Substitutions in a minibinder against a Streptomyces AcrR family regulator

The target, an AcrR family transcriptional regulator: MPRAAREQQMLDAAVQSFARLGYRAASMDQIAELAGVSKPLVYLYLNSKDELFTACIRREAGALVAAVRAGIEPGLPADRQLWDGLTAFFTHTAENPDGWAVLHRRARTHGEPFATEVTAMREDMAAFVTHLTTRPARHAAIPSCPTRR

The starting minibinder, 94 residues long: MSAEEMAEDLREMRELVVQVDPGAREELERRLEEFEEIEDEEEREEYYWELRRELHRRAIRRMGKMLNSADDPEGDRIFEEIFERVDEFFGRRR

Predicted structure:
């Protein structure tokens, strides 16, 4: 198996474990077993549970932001772009519930050292809405048609 | 847009909102029925934009609750400002 594919299997298993057990209860042994790899191999890629959890947060936050951005068509009216971004947000979180749970720290999990990554993701989502709502809404008679023509 | 195109757009938006806020189903189904009963083209378009505004508000409220589930006063302030901006955004006729 290619190294990149094996790394993604490890992250998938880690996301599932962190999402369902929380940071404290998740263990490297359980993650290795779920991923179908040896514990030494997990440690070879990531030196600690902290590094593994940070990697999970970065991947999941990046995937969410990318999904929202990919859902937006820049040439459309601002209200349509806003709706498409909201749609992408809800679709992604619904299709990736374990990833979402990791990003929001499973309820009452203390988020150190993870606060920075989650805060940045939250700010990106707020900025997405702020950016679009500072533009004029396109209230032309027909949505999806060019309003200037 | 034809009345049918407006209705289809609203139905698609309703499905998303109901998925994330199931308690809204009965009200939104009623609002769409009201939309479909409007015969005057100008009144129908005005109702269409008002209903789109409400659908956006509900979706953004749900996103805000998901993003602020952690106890974070700065997060709360940010999303409260967003609701005000959304009201201004849809309240401005252009």
């Amino acid at each position: 198996m290619p190294r990149a594919a094996r790394e993604q299997q490890m992250l998938d298993a880690a996301v599932q474990s962190f999402a369902r057990l929380g940071y404290r209860a998740a263990s490297m042994d359980q993650i290795a077993e779920l991923a179908g790899v040896s514990k030494p191999l997990v440690y070879l890629y990531l030196n600690s549970k902290d590094e593994l959890f940070t990697a999970c947060i970065r991947r999941e936050a990046g995937a969410l932001v990318a999904a929202v951005r990919a859902g937006i068509e820049p040439g459309l009216p601002a209200d349509r772009q806003l709706w498409d971004g909201l749609t992408a947000f809800f679709t992604h979180t619904a299709e990736n519930p374990d990833g979402w749970a990791v990003l929001h720290r499973r309820a009452r999990t203390h988020g150190e050292p993870f606060a920075t990554e989650v805060t940045a993701m939250r700010e990106d989502m707020a900025a997405f809405v702020t950016h679009l709502t500072t533009r004029p809404a396109r209230h032309a008679a027909i949505p999806s048609c060019p309003t200037r023509r | 847009m034809s009345a049918e195109e407006m209705a289809e757009d609203l139905r698609e938006m309703r499905e998303l909102v109901v998925q994330v806020d199931p308690g809204a189903r009965e009200e939104l189904e009623r609002r769409l029925e009201e939309f479909e009963e409007i015969e005057d083209e100008e009144e129908r378009e005005e109702y269409y934009w008002e209903l789109r505004r409400e659908l956006h508000r509900r979706a953004i409220r749900r996103m805000g609750k998901m993003l602020n589930s952690a106890d974070d006063p700065e997060g709360d302030r940010i999303f409260e400002e967003i609701f005000e901006r959304v009201d201004e955004f849809f309240g401005r006729r252009r």

The site centred on a hydrophobic surface formed by the target's Trp83, Leu86, Phe89, Phe90, Trp100 and Met125, flanked by its Asp79 and Arg122. Binder helices 1 and 3 covered this surface, while helix 4 ran past target Ala126, Val129 and Thr133. Every structure described here, and every gain, loss or tie, was computed rather than measured.

In round 1, with Leu67His and Phe90Tyr, predicted binding ended up far worse. The variant could not be placed reliably. Binder Leu67 had nestled among target Phe89, Trp100 and Met125, where a polar imidazole probably fitted poorly, although the new hydroxyl at binder position 90, formerly against target Asp79, may also have mattered.

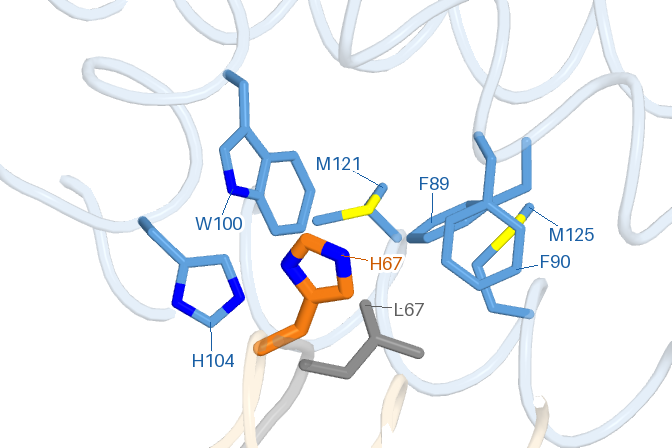
Leu67His overlaid on the earlier pose near target Phe89, Trp100 and Met125, with the old side chain gray, the new one orange and target residues blue. Here and below, any dashes link polar atoms that lie close in one sampled model; the discussion ignores those that don't recur across predictions.

In silico, round 2's Arg52Tyr and Ala59Ile lowered affinity. The tyrosine replaced a salt bridge to target Asp79 with a hydrogen bond and packing. The isoleucine reached beyond target Trp83 to Leu86 and Phe90, but farther along helix 3, binder Met66 and Leu67 lost target Thr93 and Met125, respectively. Either the missing charge or the added bulk could have been responsible.

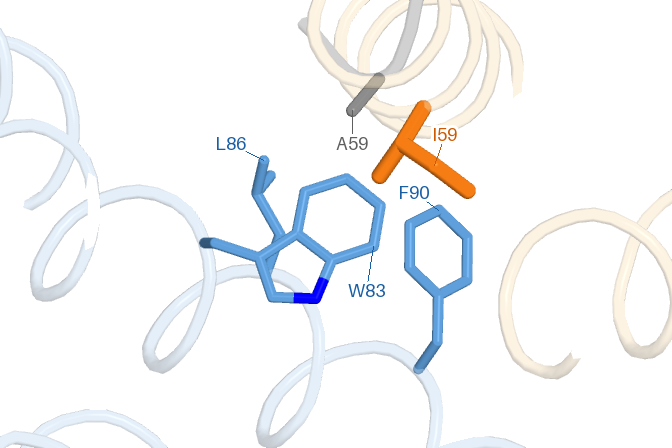
Ala59Ile beside target Trp83, Leu86 and Phe90.

Leu67Glu, Val86Ala and Phe89Tyr, in round 3, seemed to hurt modelled binding severely. No dependable complex emerged. Burying a carboxylate in the leucine's hydrophobic niche was a likely cause, though helix 4 also changed where it had met target Ala78, Asp79 and Thr133. The starting design remained the parent sequence.

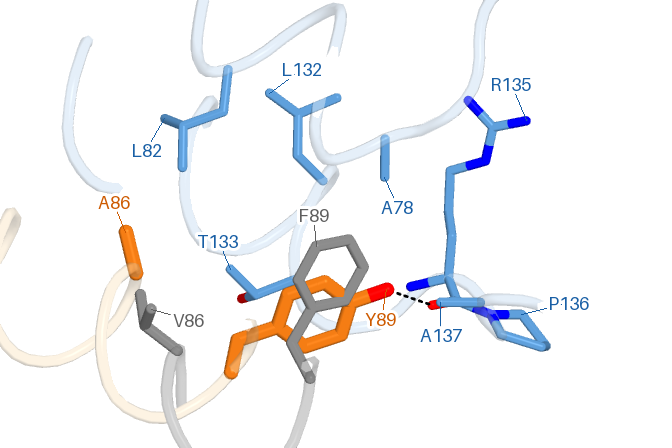
Phe89Tyr and Val86Ala near target Ala78, Leu82 and Thr133.

As for round 4's Ser69Pro and Arg93Ala, the binder was predicted to bind better. Both lay in loops. The proline gave up a hydrogen bond to target His104 and rested against His104 and Arg108, while the alanine met target Ala137 and Arg138, where the arginine had made no lasting contact. A stiffer loop or less positive charge near Arg138 might explain the gain. Both substitutions entered the parent sequence.

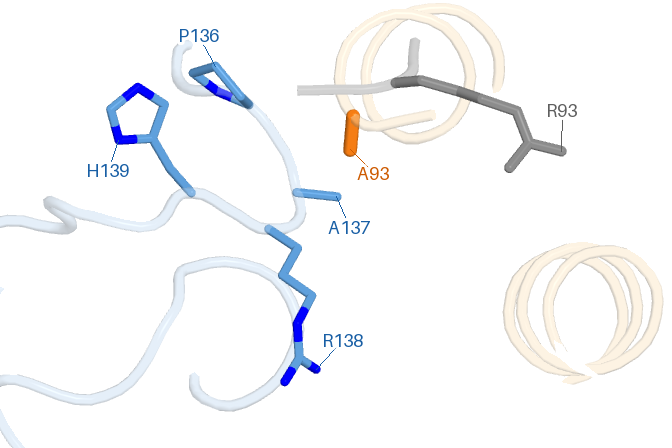
Arg93Ala beside target Pro136, Ala137 and Arg138.

In round 5, Met13Gln, Arg52Lys and Ile82Leu raised the computed affinity. The glutamine still lay on target Trp83, the leucine still covered target Ala126 and Val129, and the lysine kept the salt bridge to target Asp79 while adding packing. Elsewhere, binder Glu46 paired with target Arg138, and binder Met63 reached target Phe128. No single substitution could be credited, and all three were carried forward.

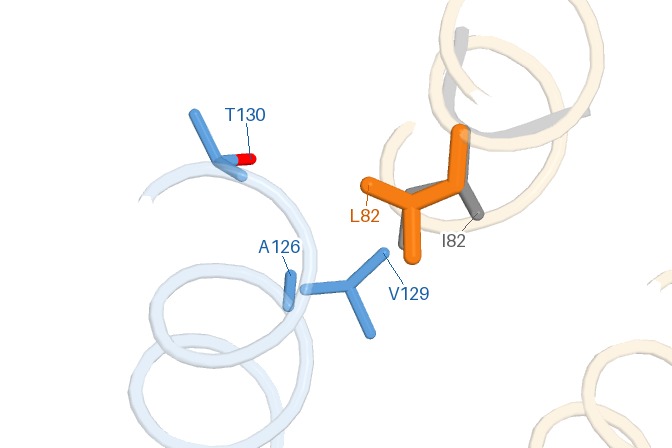
Ile82Leu beside target Ala126, Val129 and Thr130.

Round 6's Lys52Leu, Arg62Tyr and Ile78Thr appeared to weaken predicted binding greatly. The tyrosine stayed on target Phe90, and binder position 78 remained marginal, but the leucine lost hold of target Asp79. As in round 2, this suggested that a positive charge belonged opposite that carboxylate.

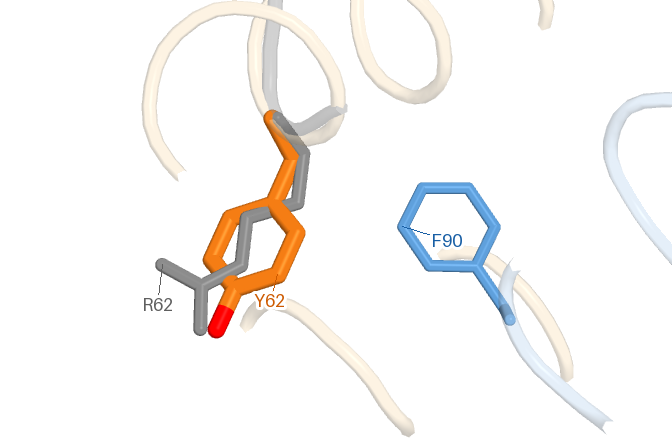
Arg62Tyr beside target Phe90.

With Met63Phe, Ala70Met and Phe89Trp in round 7, modelled binding came out worse. The new phenylalanine kept target Leu86, Phe89 and Met125 but missed Phe128. The tryptophan traded a backbone hydrogen bond with target Ala137 for a bond to the backbone of Arg135, and the methionine gained target Arg108. The bulkier rings may have fitted less comfortably than their predecessors.

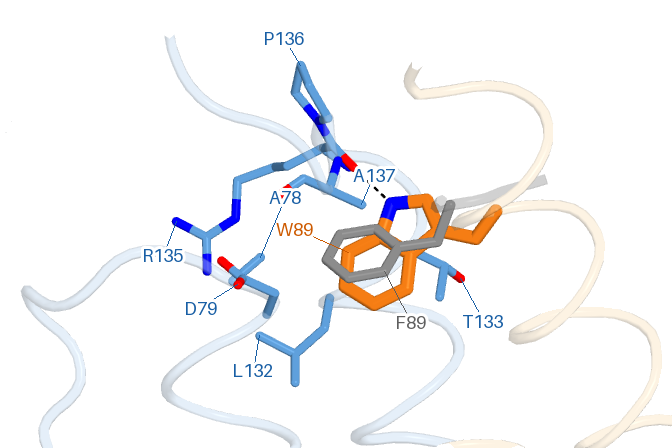
Phe89Trp among target Ala78, Asp79, Arg135 and Ala137.

By calculation, round 8's Asn68Thr, Ala70Pro and Leu82Ile left affinity about the same. The two loop positions had hardly engaged the target, and isoleucine covered target Ala126 and Val129 as leucine had. This reversal hinted that Ile82Leu had contributed little in round 5. The parent sequence was kept.

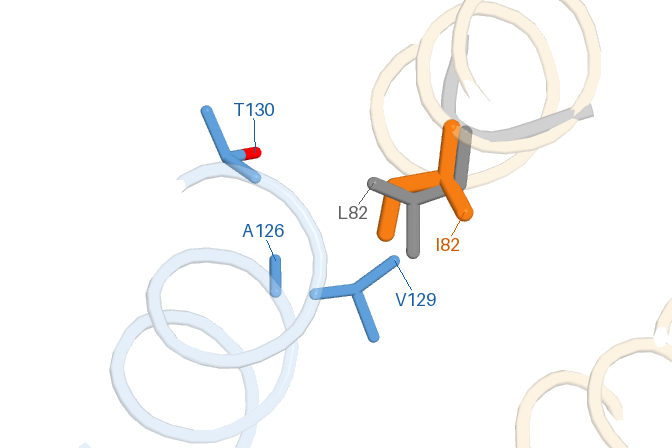
Leu82Ile beside target Ala126, Val129 and Thr130.

Val20Phe and Ala70Phe, in round 9, seemed not to matter for predicted binding. The first ring took over valine's contact with target Phe90, and the second settled against target Ala107 and Arg108, while binder Val17 lost target Trp83. These positions apparently tolerated bulk without profiting from it, and neither substitution was retained.

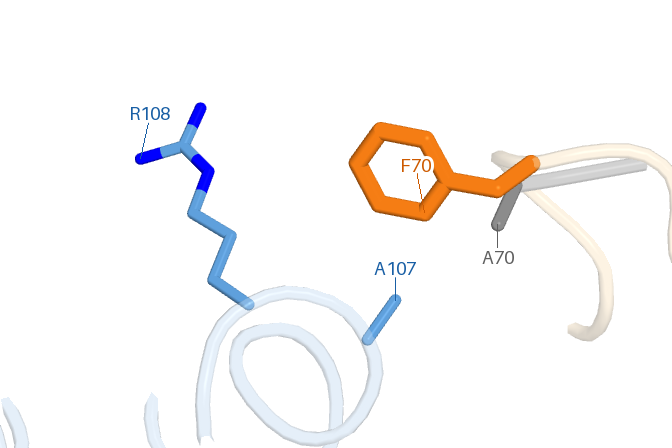
Ala70Phe beside target Ala107 and Arg108.

As for Val17Leu, Met63Ile and Asp72Gln in round 10, expected binding ended up far worse. The leucine stayed on target Trp83, but the branched isoleucine touched target Phe90 instead of reaching Met125 and Phe128, and the neutral glutamine lost the salt bridge to target Arg122. Shallower packing and the broken ion pair were both plausible causes.

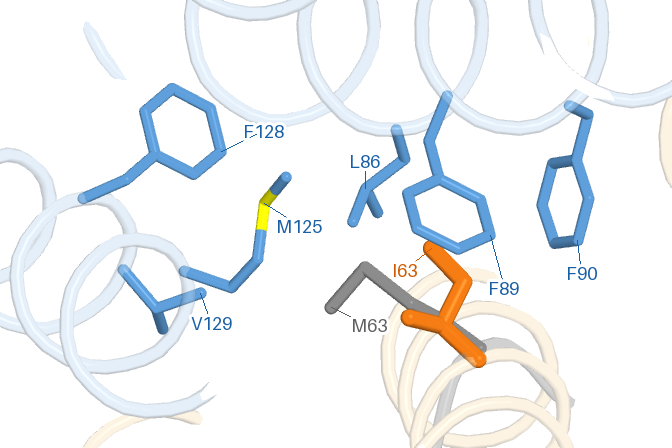
Met63Ile near target Leu86, Phe89, Phe90, Met125 and Phe128.

In silico, round 11's Gln13Met and Leu67Arg lowered affinity sharply. The binder adopted a different pose, with the arginine outside the leucine's niche, lying against target Phe90 and Ala94 and hydrogen bonding to the former's backbone. Since the methionine merely restored a starting residue on target Trp83, the charge at binder position 67 was the likelier culprit.

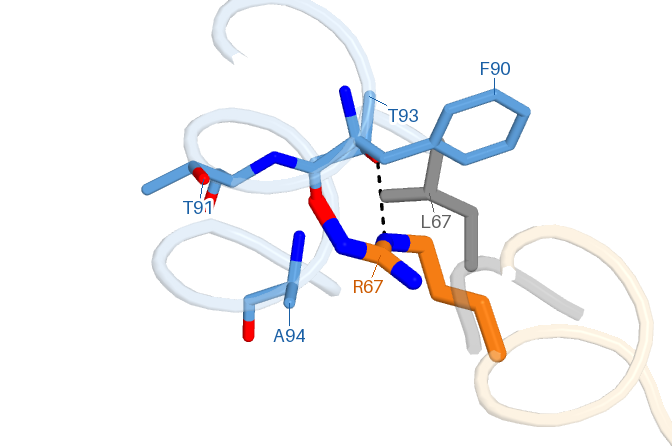
Leu67Arg near target Phe90, Thr93 and Ala94, with the old binder overlaid on the new pose.

In round 12, Arg85Lys and Phe89Tyr seemed to damage computed binding badly. The lysine only grazed target Thr130, where the arginine had packed. The tyrosine hydrogen bonded to the backbone of target Asp79 but lost target Leu82, Thr133 and the loop from Arg135 to Ala137. Satisfying the hydroxyl may have drawn the ring out of its seat.

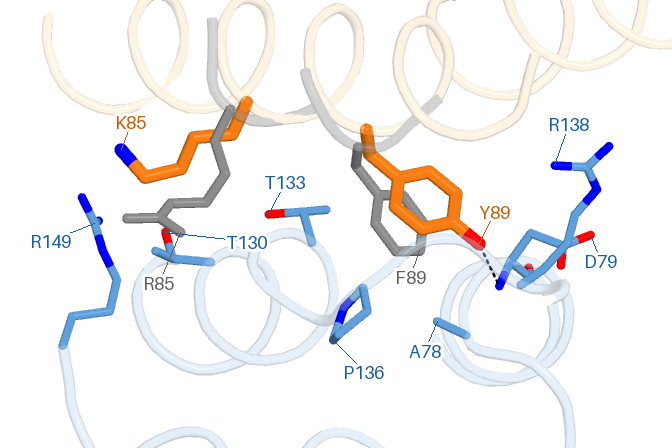
Phe89Tyr and Arg85Lys near target Ala78, Asp79, Thr130 and Thr133.

With round 13's Ala59Trp and Phe79Glu, the binder was predicted to bind much worse. The tryptophan spread over target Trp83, Leu86 and Phe90, while binder Leu16 lost that phenylalanine. The glutamate formed no steady pair with target Arg122, on which the old ring had leaned, and binder Leu67 lost its backbone hydrogen bond to that arginine. Crowding at binder position 59 would also fit round 2, but neither round isolated it.

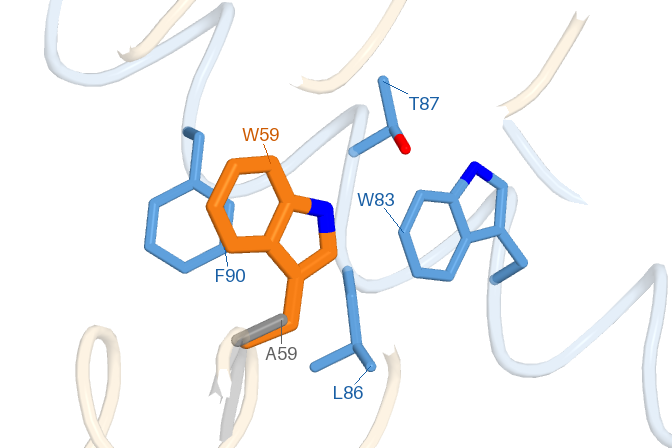
Ala59Trp beside target Trp83, Leu86, Thr87 and Phe90.

Gln13Leu, Arg62Met and Met63Phe, in round 14, cut the calculated affinity steeply. The old side chains had covered target Trp83, Phe90 and the patch around Leu86, respectively, but the variant gave no trustworthy pose to explain the loss. Met63Phe had kept a pose in round 7, so it probably was not the whole cause.

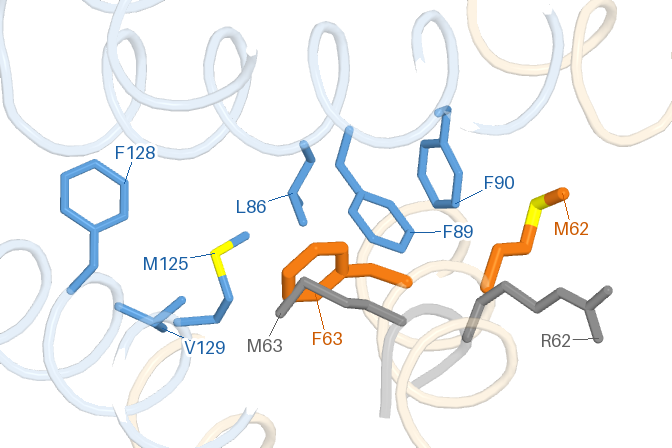
Met63Phe and Arg62Met near target Leu86, Phe89, Phe90 and Met125.

Round 15's Glu46Gln and Asn68Val appeared to make little difference to modelled binding. The glutamine gave up the salt bridge to target Arg138, and the valine lost a glancing contact with target Arg122, from which binder Phe79 also withdrew. Those interactions therefore looked dispensable, perhaps because water could replace them. The parent sequence stood.

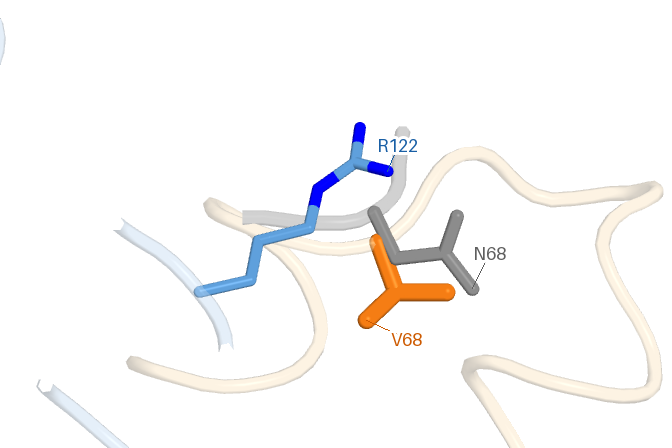
Asn68Val near target Arg122.

As for Asp72Glu and Arg85Glu in round 16, predicted binding ended up worse. The longer acid at position 72 preserved the salt bridge to target Arg122, whereas binder Glu85 only brushed target Thr130 and Thr133, and binder Phe89 lost target Leu82. Together with round 12, this suggested that Arg85 helped seat helix 4.

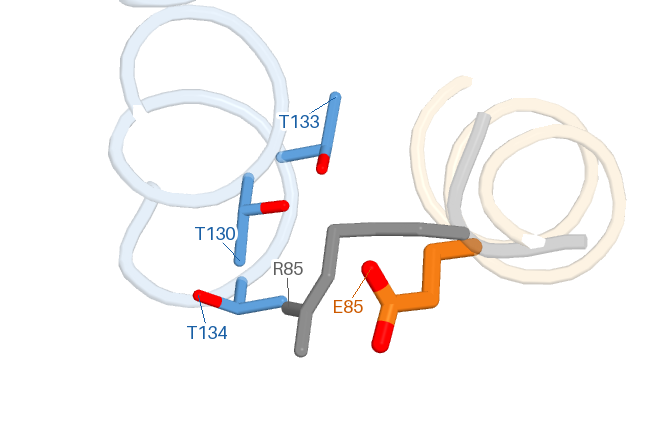
Arg85Glu near target Thr130, Thr133 and Thr134.

The best design was the one from round 5, carrying Met13Gln, Arg52Lys, Ser69Pro, Ile82Leu and Arg93Ala. Its interface was modelled with confidence, and it was predicted to bind far better than the starting design.

Its sequence: MSAEEMAEDLREQRELVVQVDPGAREELERRLEEFEEIEDEEEREEYYWELKRELHRRAIRRMGKMLNPADDPEGDRIFEELFERVDEFFGRAR

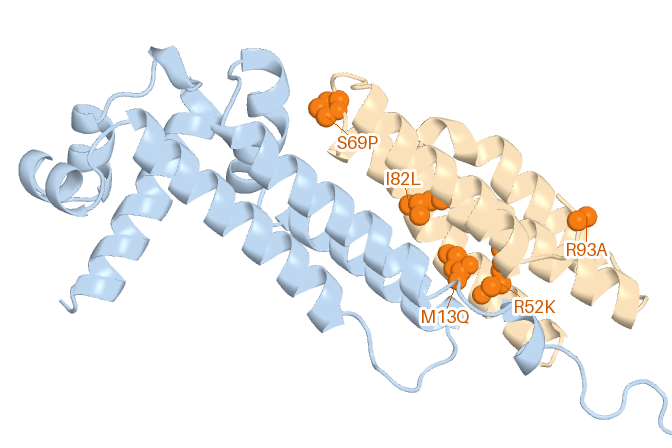
The whole final complex, with the target pale blue, the binder pale orange and side chains that differ from the start as orange spheres.

Overall, the predictions favored a binder that covered the target's hydrophobic surface with flexible nonpolar side chains, Met63, Met66 and Leu67, supported by Leu16 and a small Ala59. They also favored binder Phe89 against the target loop from Thr133 to Ala137, with binder Arg85 nearby, and complementary charges on the flanks: a cation at binder position 52 for target Asp79 and an acid at 72 for target Arg122. Binder Pro69 and Ala93 were favored as a pair, while positions 20, 46, 68 and 70 looked permissive. Because substitutions always came in groups, these assignments remained inferences. The clearest thing to avoid was a polar or charged side chain at binder position 67, followed by neutralizing 52 or 72, enlarging 59, putting a ring or branch at 63, and replacing the binder's Phe89 with tyrosine or tryptophan.